The site on this target, an immunity protein 35 domain-containing protein from the Terrabacteria group, posed a mixed chemical problem. Much of it lay in loops, where nonpolar side chains sat among exposed backbone groups and acidic residues, so a binder had to cover greasy surface without stranding polar atoms. All structures and outcomes described here were computed, and none was measured.

Target sequence: MTPDNRPAPPLSAREAEQIALRLLARSTEDDGIPRVILGSPVEAGPNWVFFFQGRGYVERGDLAEMLVGNMPIVVPRDGGAPYSLSSQEDTDVQIQRMVHDADR

Starting 87-residue helical minibinder: SSKRLRRKIIDLLEEFMDKYFKFHYSEEKRKIFKELFEKNYDKMEKALKDKEKFVEWLERAYNQALKNGDKRGAKIIKKILNKAKKL

The predicted pose of the binder on its target:
């Protein structure tokens, strides 16, 4: 019997969110700032994109917990390794490129 | 005098939020973060009521952006920090 070679189904937004939350928890271990995802995930062609911020800023207005330079997390729908968007381009440009490239 | 200084600090804080959001957040997320800024405005104003506290906060934000490799964000913050130091 050969191994099952069928492609896995793409990650749902909920599955991708759990992956993003695990990465955010690692960041919280580093600096002690709990994080929350902002709004709905963005579906960008083959990717889910998650924006986030410090929980204390979101819930209490605590400027000490306001994150700066926190680039969104990209979770590939095919289960590839997650990564952060580049700070060298506007996030809208990068997302639109993901959508455009998927349509080719 | 003191009222005028506080208005200048608020104007720079608003410039920071506008320029940072434009660059780092998608259109929908900029709306959410702007709503958070407006919700938290009174607390932010109290925390940043004088030049020294405002400069200290901007320096922390600048260093955080650098640590995260956010060179474009750091450049935006540095310009605003330089204006704040001249108040």
């Amino acid at each position: 019997m050969t191994p099952d070679n069928r492609p896995a189904p793409p990650l749902s937004a909920r599955e991708a969110e759990q992956i993003a939350l695990r990465l955010l928890a690692r960041s919280t271990e580093d600096d002690g700032i709990p994080r929350v995802i902002l709004g709905s995930p963005v579906e960008a062609g083959p990717n889910w994109v998650f924006f986030f911020q410090g929980r204390g800023y979101v819930e209490r207005g605590d400027l000490a917990e306001m994150l700066v330079g926190n680039m969104p997390i990209v979770v590939p729908r095919d289960g590839g390794a997650p990564y952060s968007l580049s700070s060298q381009e506007d996030t809208d440009v990068q997302i639109q490129r993901m959508v455009h490239d998927a349509d080719r | 005098s003191s009222k005028r200084l506080r208005r200048k600090i608020i104007d720079l804080l608003e410039e920071f939020m506008d320029k940072y959001f434009k660059f780092h957040y998608s259109e929908e997320k900029r709306k959410i973060f702007k709503e958070l800024f407006e919700k938290n405005y009174d607390k932010m104003e109290k925390a940043l009521k004088d030049k020294e506290k405002f400069v200290e906060w901007l320096e922390r934000a600048y260093n955080q952006a650098l640590k995260n490799g956010d060179k474009r964000g750091a450049k935006i913050i540095k310009k605003i920090l330089n204006k704040a130091k001249k108040l």

## Design 1: F37→S

The likely effect of F37→S, in binder helix 2, was that binding became neither stronger nor weaker. Phenylalanine had only grazed target Y57, whereas serine hydrogen-bonded to it. The bond brought no evident advantage, and the starting design was kept.

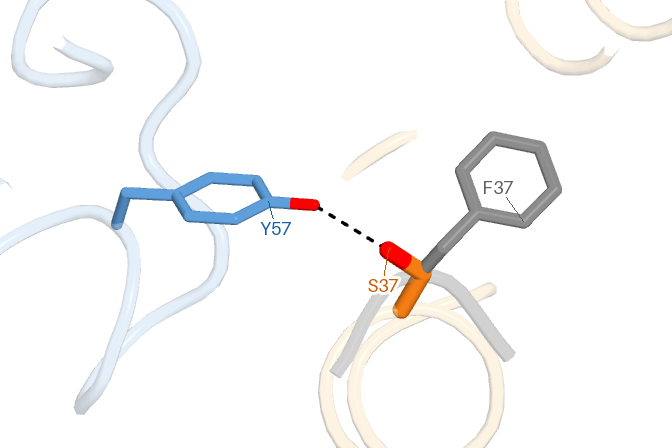
F37→S beside target Y57, with the old side chain gray, the new one orange and target residues blue. Here and below, any dashes link polar atoms that lie close in one sampled model; the text goes by what most predictions agree on, which may be fewer bonds.

## Design 2: A61→K

Incorporating A61→K in helix 3 was predicted to boost affinity greatly. Alanine had scarcely reached target V68; lysine packed against it and hydrogen-bonded to the backbone of target M66. A long aliphatic stem with a donor at its tip probably suited this loop's mixed character. This became the best design so far.

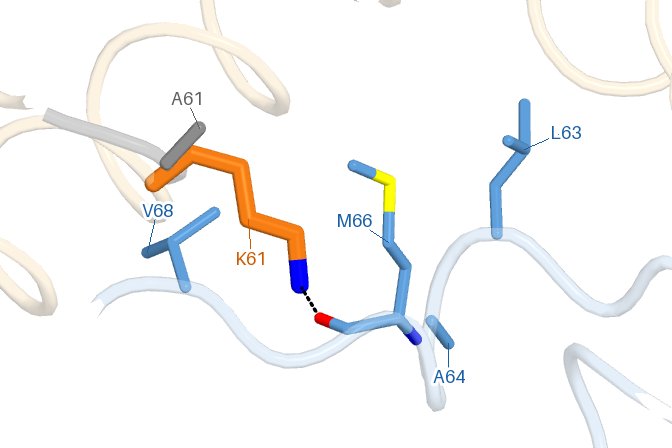
A61→K with target L63, A64, M66 and V68.

## Design 3: F16→I/A65→E

If tested, F16→I/A65→E was expected to fall far behind the best design so far. In helix 1, isoleucine lost the packing that phenylalanine had made on target M66. In helix 3, alanine had brushed target V68, and glutamate merely brushed target G69. Either lost packing or an unpartnered charge could have been responsible, and neither substitution was kept.

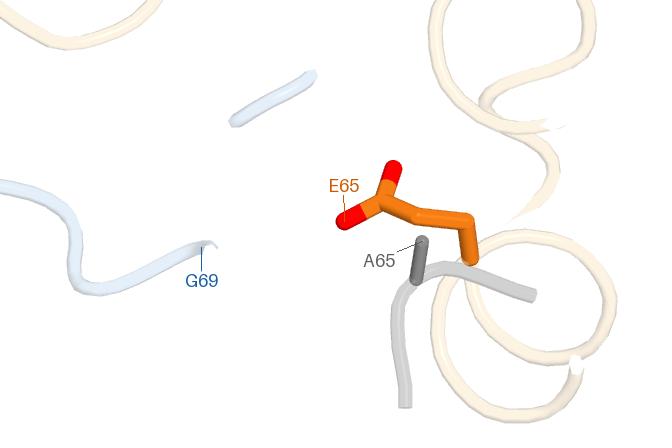
A65→E near target G69, with the old binder laid onto the new pose.

## Design 4: K29→N

With K29→N in helix 2, predicted engagement with the target was preserved. Asparagine still lay against target L38 and F51 but lacked lysine's hydrogen bonds to the target backbone at L38 and S40, suggesting that those bonds added little. Lysine was retained.

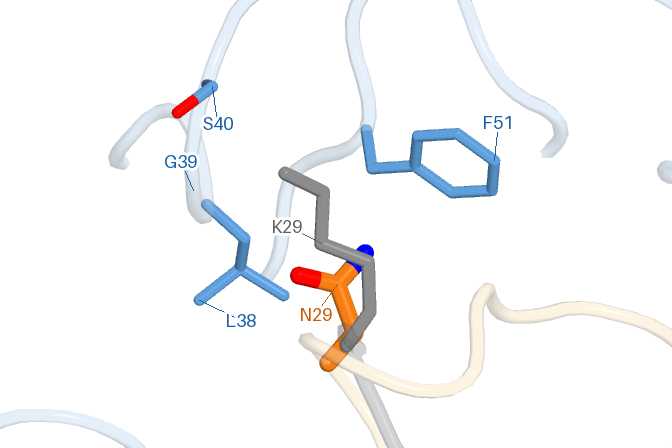
K29→N with target L38, G39, S40 and F51.

## Design 5: F16→W

The predicted effect of F16→W was weaker binding. Tryptophan maintained the contact with target M66 and also reached target V68, while binder Y25 lost its hydrogen bond to target N70. The larger ring may have disturbed its neighbours, although its own contacts did not explain the decline. Phenylalanine stayed.

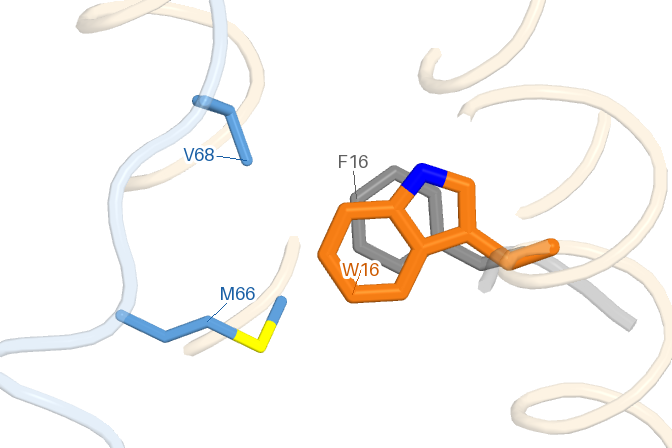
F16→W with target M66 and V68.

## Design 6: L13→M/D70→L

Introducing L13→M/D70→L was computed to reduce affinity sharply. Methionine in helix 1 gave up leucine's packing on target L63. At binder loop position 70, leucine touched target G69 and S87 as aspartate had, but removed a charge that may have supported the loop. The effects could not be separated, and both substitutions were dropped.

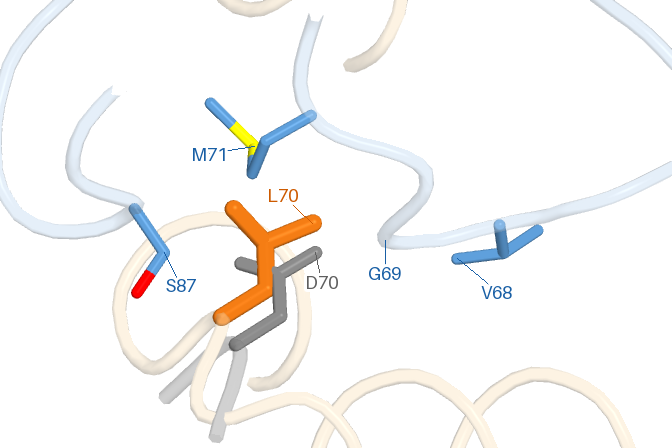
D70→L with target V68, G69, M71 and S87.

## Design 7: F23→A/R72→K

F23→A/R72→K was expected to come out level with the best design so far. Alanine in helix 1 lost a backbone hydrogen bond to target T91. In helix 4, lysine gave up arginine's packing and backbone bonds along target S87 to E89 but held the salt bridge to target D90, which perhaps sufficed. The pair was not carried forward.

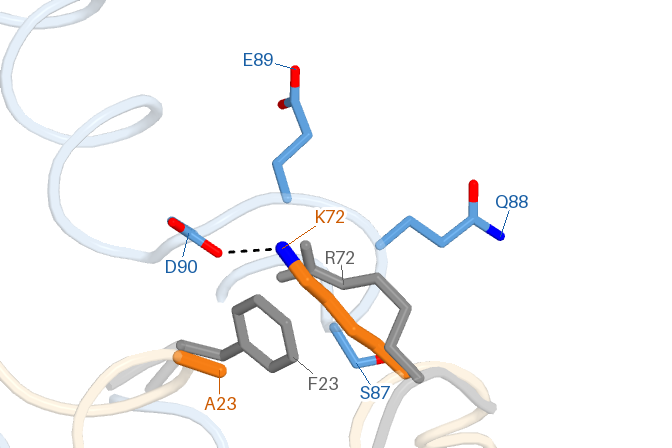
R72→K and F23→A with target S87, Q88, E89 and D90.

## Design 8: Y20→E/Y25→K

When the binder took on Y20→E/Y25→K, its modelled engagement was impaired. Glutamate in helix 1 reproduced tyrosine's contacts with target V68 and G69. In the following loop, lysine still bonded to target N70 but lost tyrosine's packing on target L38 and F51 and its hydrogen bonds to target F52 and Q53. This made position 25 the likelier cause, though it was not isolated. Both tyrosines remained.

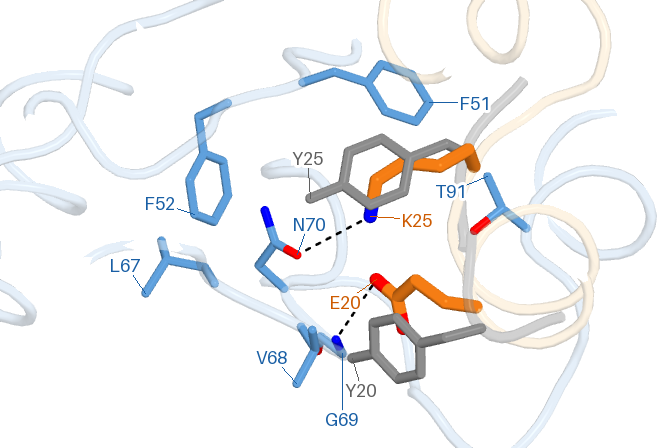
Y25→K and Y20→E with target F51, F52, L67, V68, G69, N70 and T91.

## Design 9: K29→S/R72→K

The expected consequence of K29→S/R72→K was weaker binding. Serine touched target F51 but no longer reached target L38 or S40. This time lysine at position 72 contacted target Q88 and lacked the salt bridge to target D90. Either loss might have mattered, and the pair was set aside.

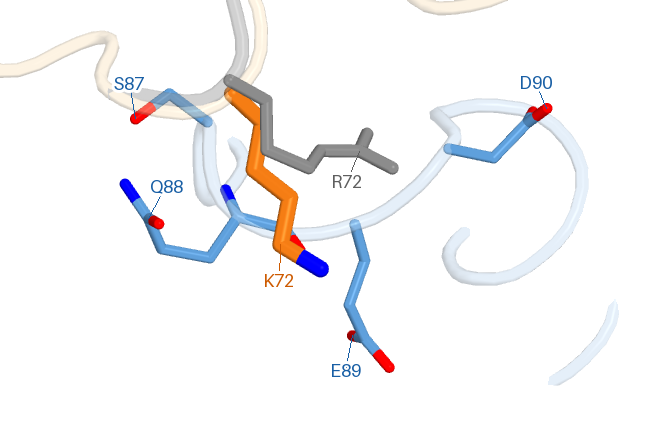
R72→K with target S87, Q88, E89 and D90.

## Design 10: M44→I/K61→F

Incorporating M44→I/K61→F was predicted to lower affinity greatly. Isoleucine in helix 2 kept methionine's contact with target L63 but not with target G61. Phenylalanine packed against target M66 and V68, yet its ring could not replace lysine's hydrogen bond and may have left the target backbone unsatisfied. Neither substitution was adopted.

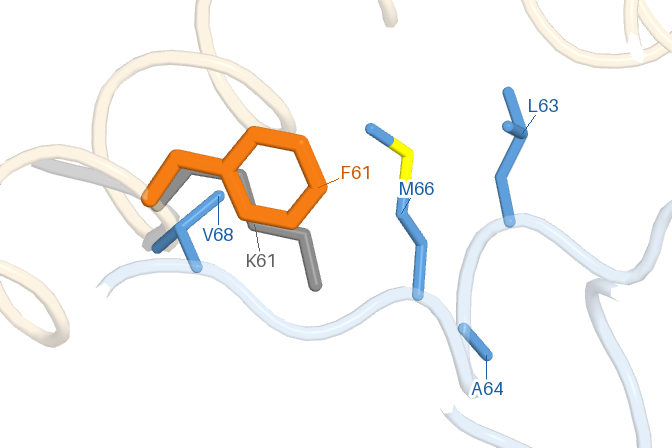
K61→F with target L63, A64, M66 and V68.

## Design 11: W57→H

In a test, W57→H in helix 3 was expected to trail the best design so far. Tryptophan had spanned target L63 and M66 while hydrogen-bonding to the backbone of the former. Histidine retained only the packing on target L63, probably because its ring was too small for both roles. Tryptophan was kept.

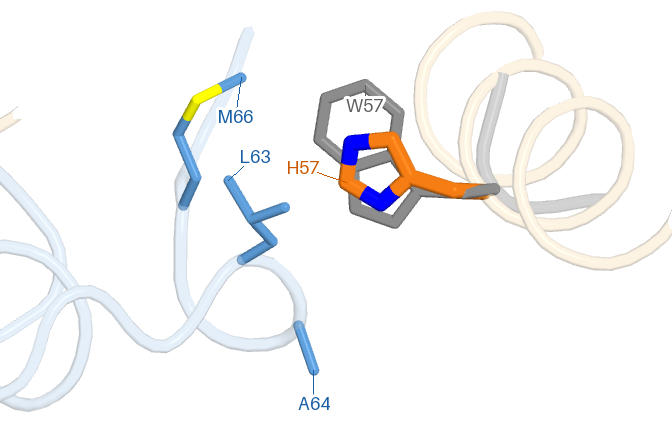
W57→H with target L63, A64 and M66.

## Design 12: M44→I

With M44→I alone, engagement was predicted to be preserved. Isoleucine again held target L63 and released target G61. Its tolerance here pointed to K61→F as the main liability in design 10. With no gain in prospect, methionine stayed.

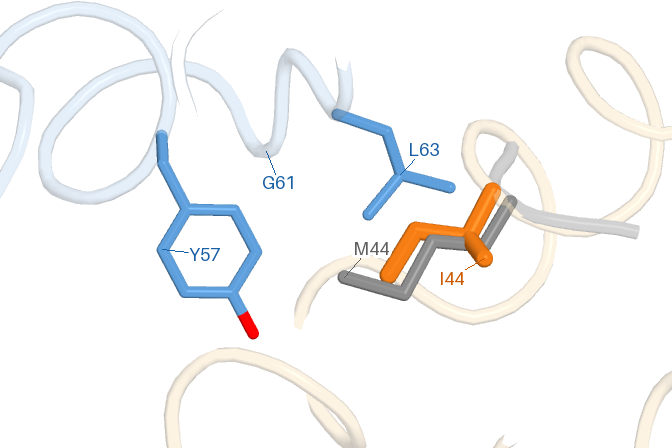
M44→I with target Y57, G61 and L63.

## Design 13: K29→I

K29→I left computed binding neither stronger nor weaker. Like asparagine, isoleucine lost lysine's backbone hydrogen bonds while still resting on target L38 and F51. Covering this patch therefore seemed more important than charge. The best design so far was unchanged.

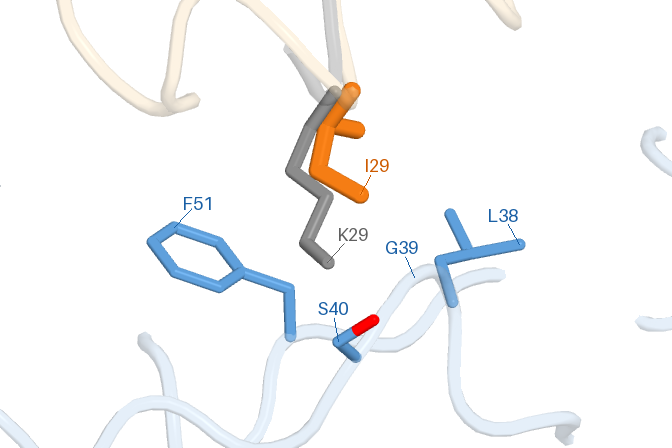
K29→I with target L38, G39, S40 and F51.

## Design 14: F23→S/L36→V

Adding F23→S/L36→V was predicted to raise affinity. Serine preserved the backbone hydrogen bond to target T91, and valine in helix 2 preserved leucine's packing on target Y57 and V58. Elsewhere, binder I32 gained packing on target L38, as did binder R72 on target D90. Smaller side chains may have allowed a closer fit, though neither could be credited alone. Both were carried forward in the new best design so far.

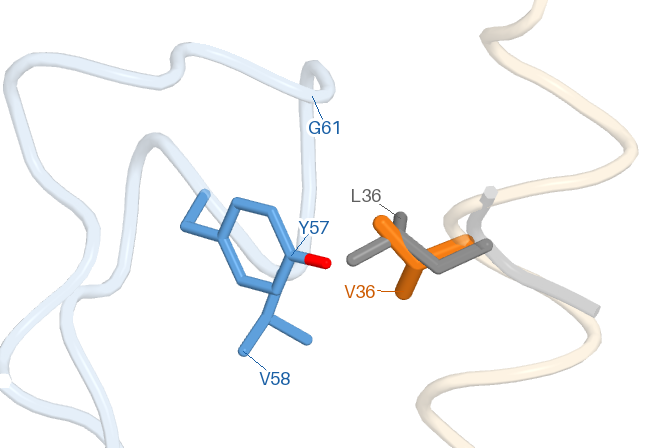
L36→V with target Y57, V58 and G61.

## Design 15: I10→M/F33→L

I10→M/F33→L was expected to come out ahead of the best design so far. Position 10 in helix 1 had no persistent target contact before or after, and leucine in helix 2 met target L38, Q53 and Y57 just as phenylalanine had. Binder E28 gained a hydrogen bond to the backbone of target S40, but the contacts offered no clear explanation. Both substitutions were adopted.

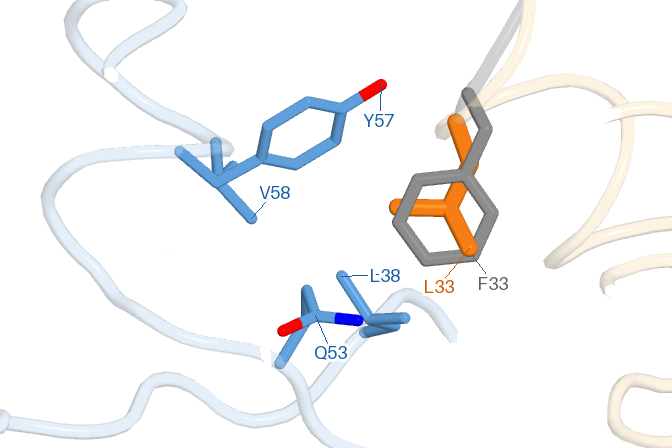
F33→L with target L38, Q53, Y57 and V58.

## Design 16: K61→R

When the binder took on K61→R, its predicted engagement was maintained. Lysine had bonded to the target backbone at L63 and M66; arginine kept the former bond and the packing on target V68. Either long donor apparently suited the position, and lysine was retained.

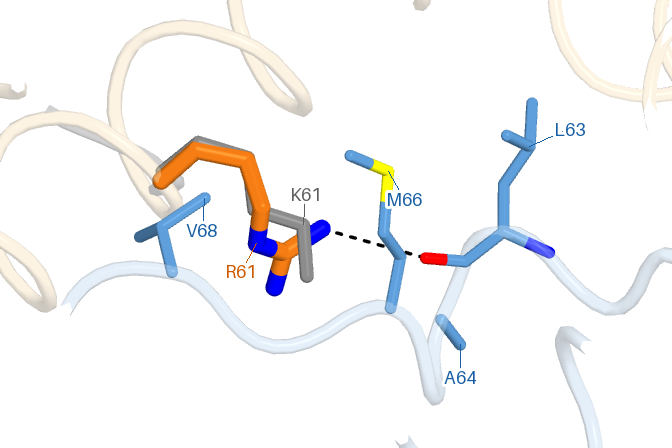
K61→R with target L63, A64, M66 and V68.

## Design 17: E28→P

The modelled effect of E28→P, near the start of helix 2, was essentially unchanged binding. Proline lost glutamate's hydrogen bond to the backbone of target S40, while binder S26 gained one to target D92. This exchange, and the general tolerance of proline in a helix's first turn, may explain the result. Glutamate stayed.

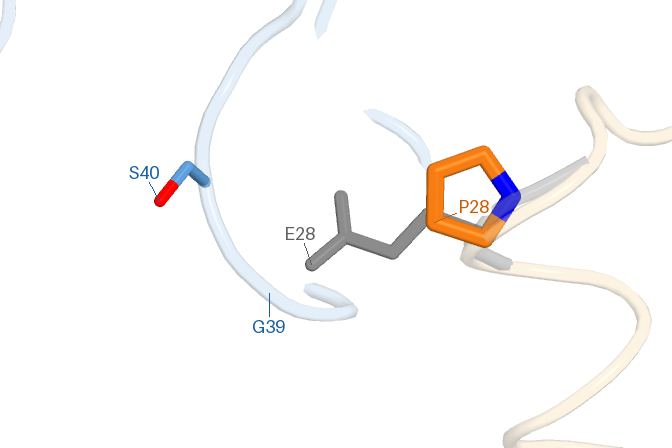
E28→P with target G39 and S40.

## What the target asked of a binder

The best design overall was design 15, which carried I10→M/F23→S/F33→L/L36→V/A61→K. It was predicted to bind far better than the starting design, and its interface was modelled with confidence.

Final sequence: SSKRLRRKIMDLLEEFMDKYFKSHYSEEKRKILKEVFEKNYDKMEKALKDKEKFVEWLERKYNQALKNGDKRGAKIIKKILNKAKKL

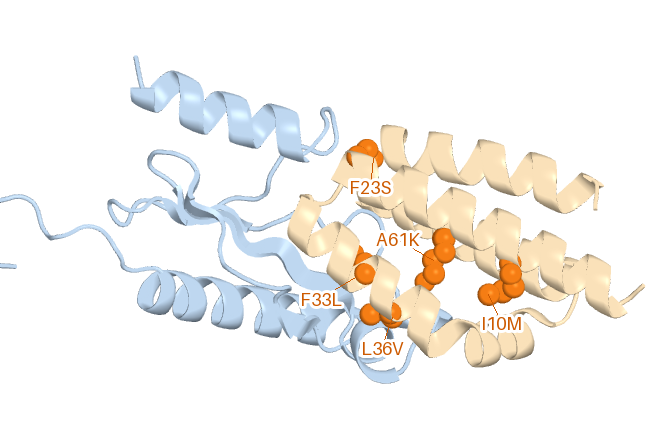
The final complex, with the target pale blue, the binder pale orange and side chains that differ from the start as orange spheres.

The predictions favored, above all, a binder that both covered the target loop from L63 to V68 and hydrogen-bonded to its backbone. This called for lysine or arginine at binder position 61, tryptophan at 57 and phenylalanine at 16. Alanine or, by inference, phenylalanine at 61, histidine at 57 and tryptophan at 16 were disfavored.

Over target L38 and F51, the predictions favored a side chain at binder position 29 that reached both, whether lysine, asparagine or isoleucine. Paired substitutions gave less certain support for tyrosine at 25 and for a cation at 72 able to pair with target D90, and they cautioned against replacing binder L13 and D70 together. Bulk was not always rewarded: serine at 23 with valine at 36 improved predicted binding, as did leucine at 33 with methionine at 10, with the smaller aliphatic side chains still packed against target Y57.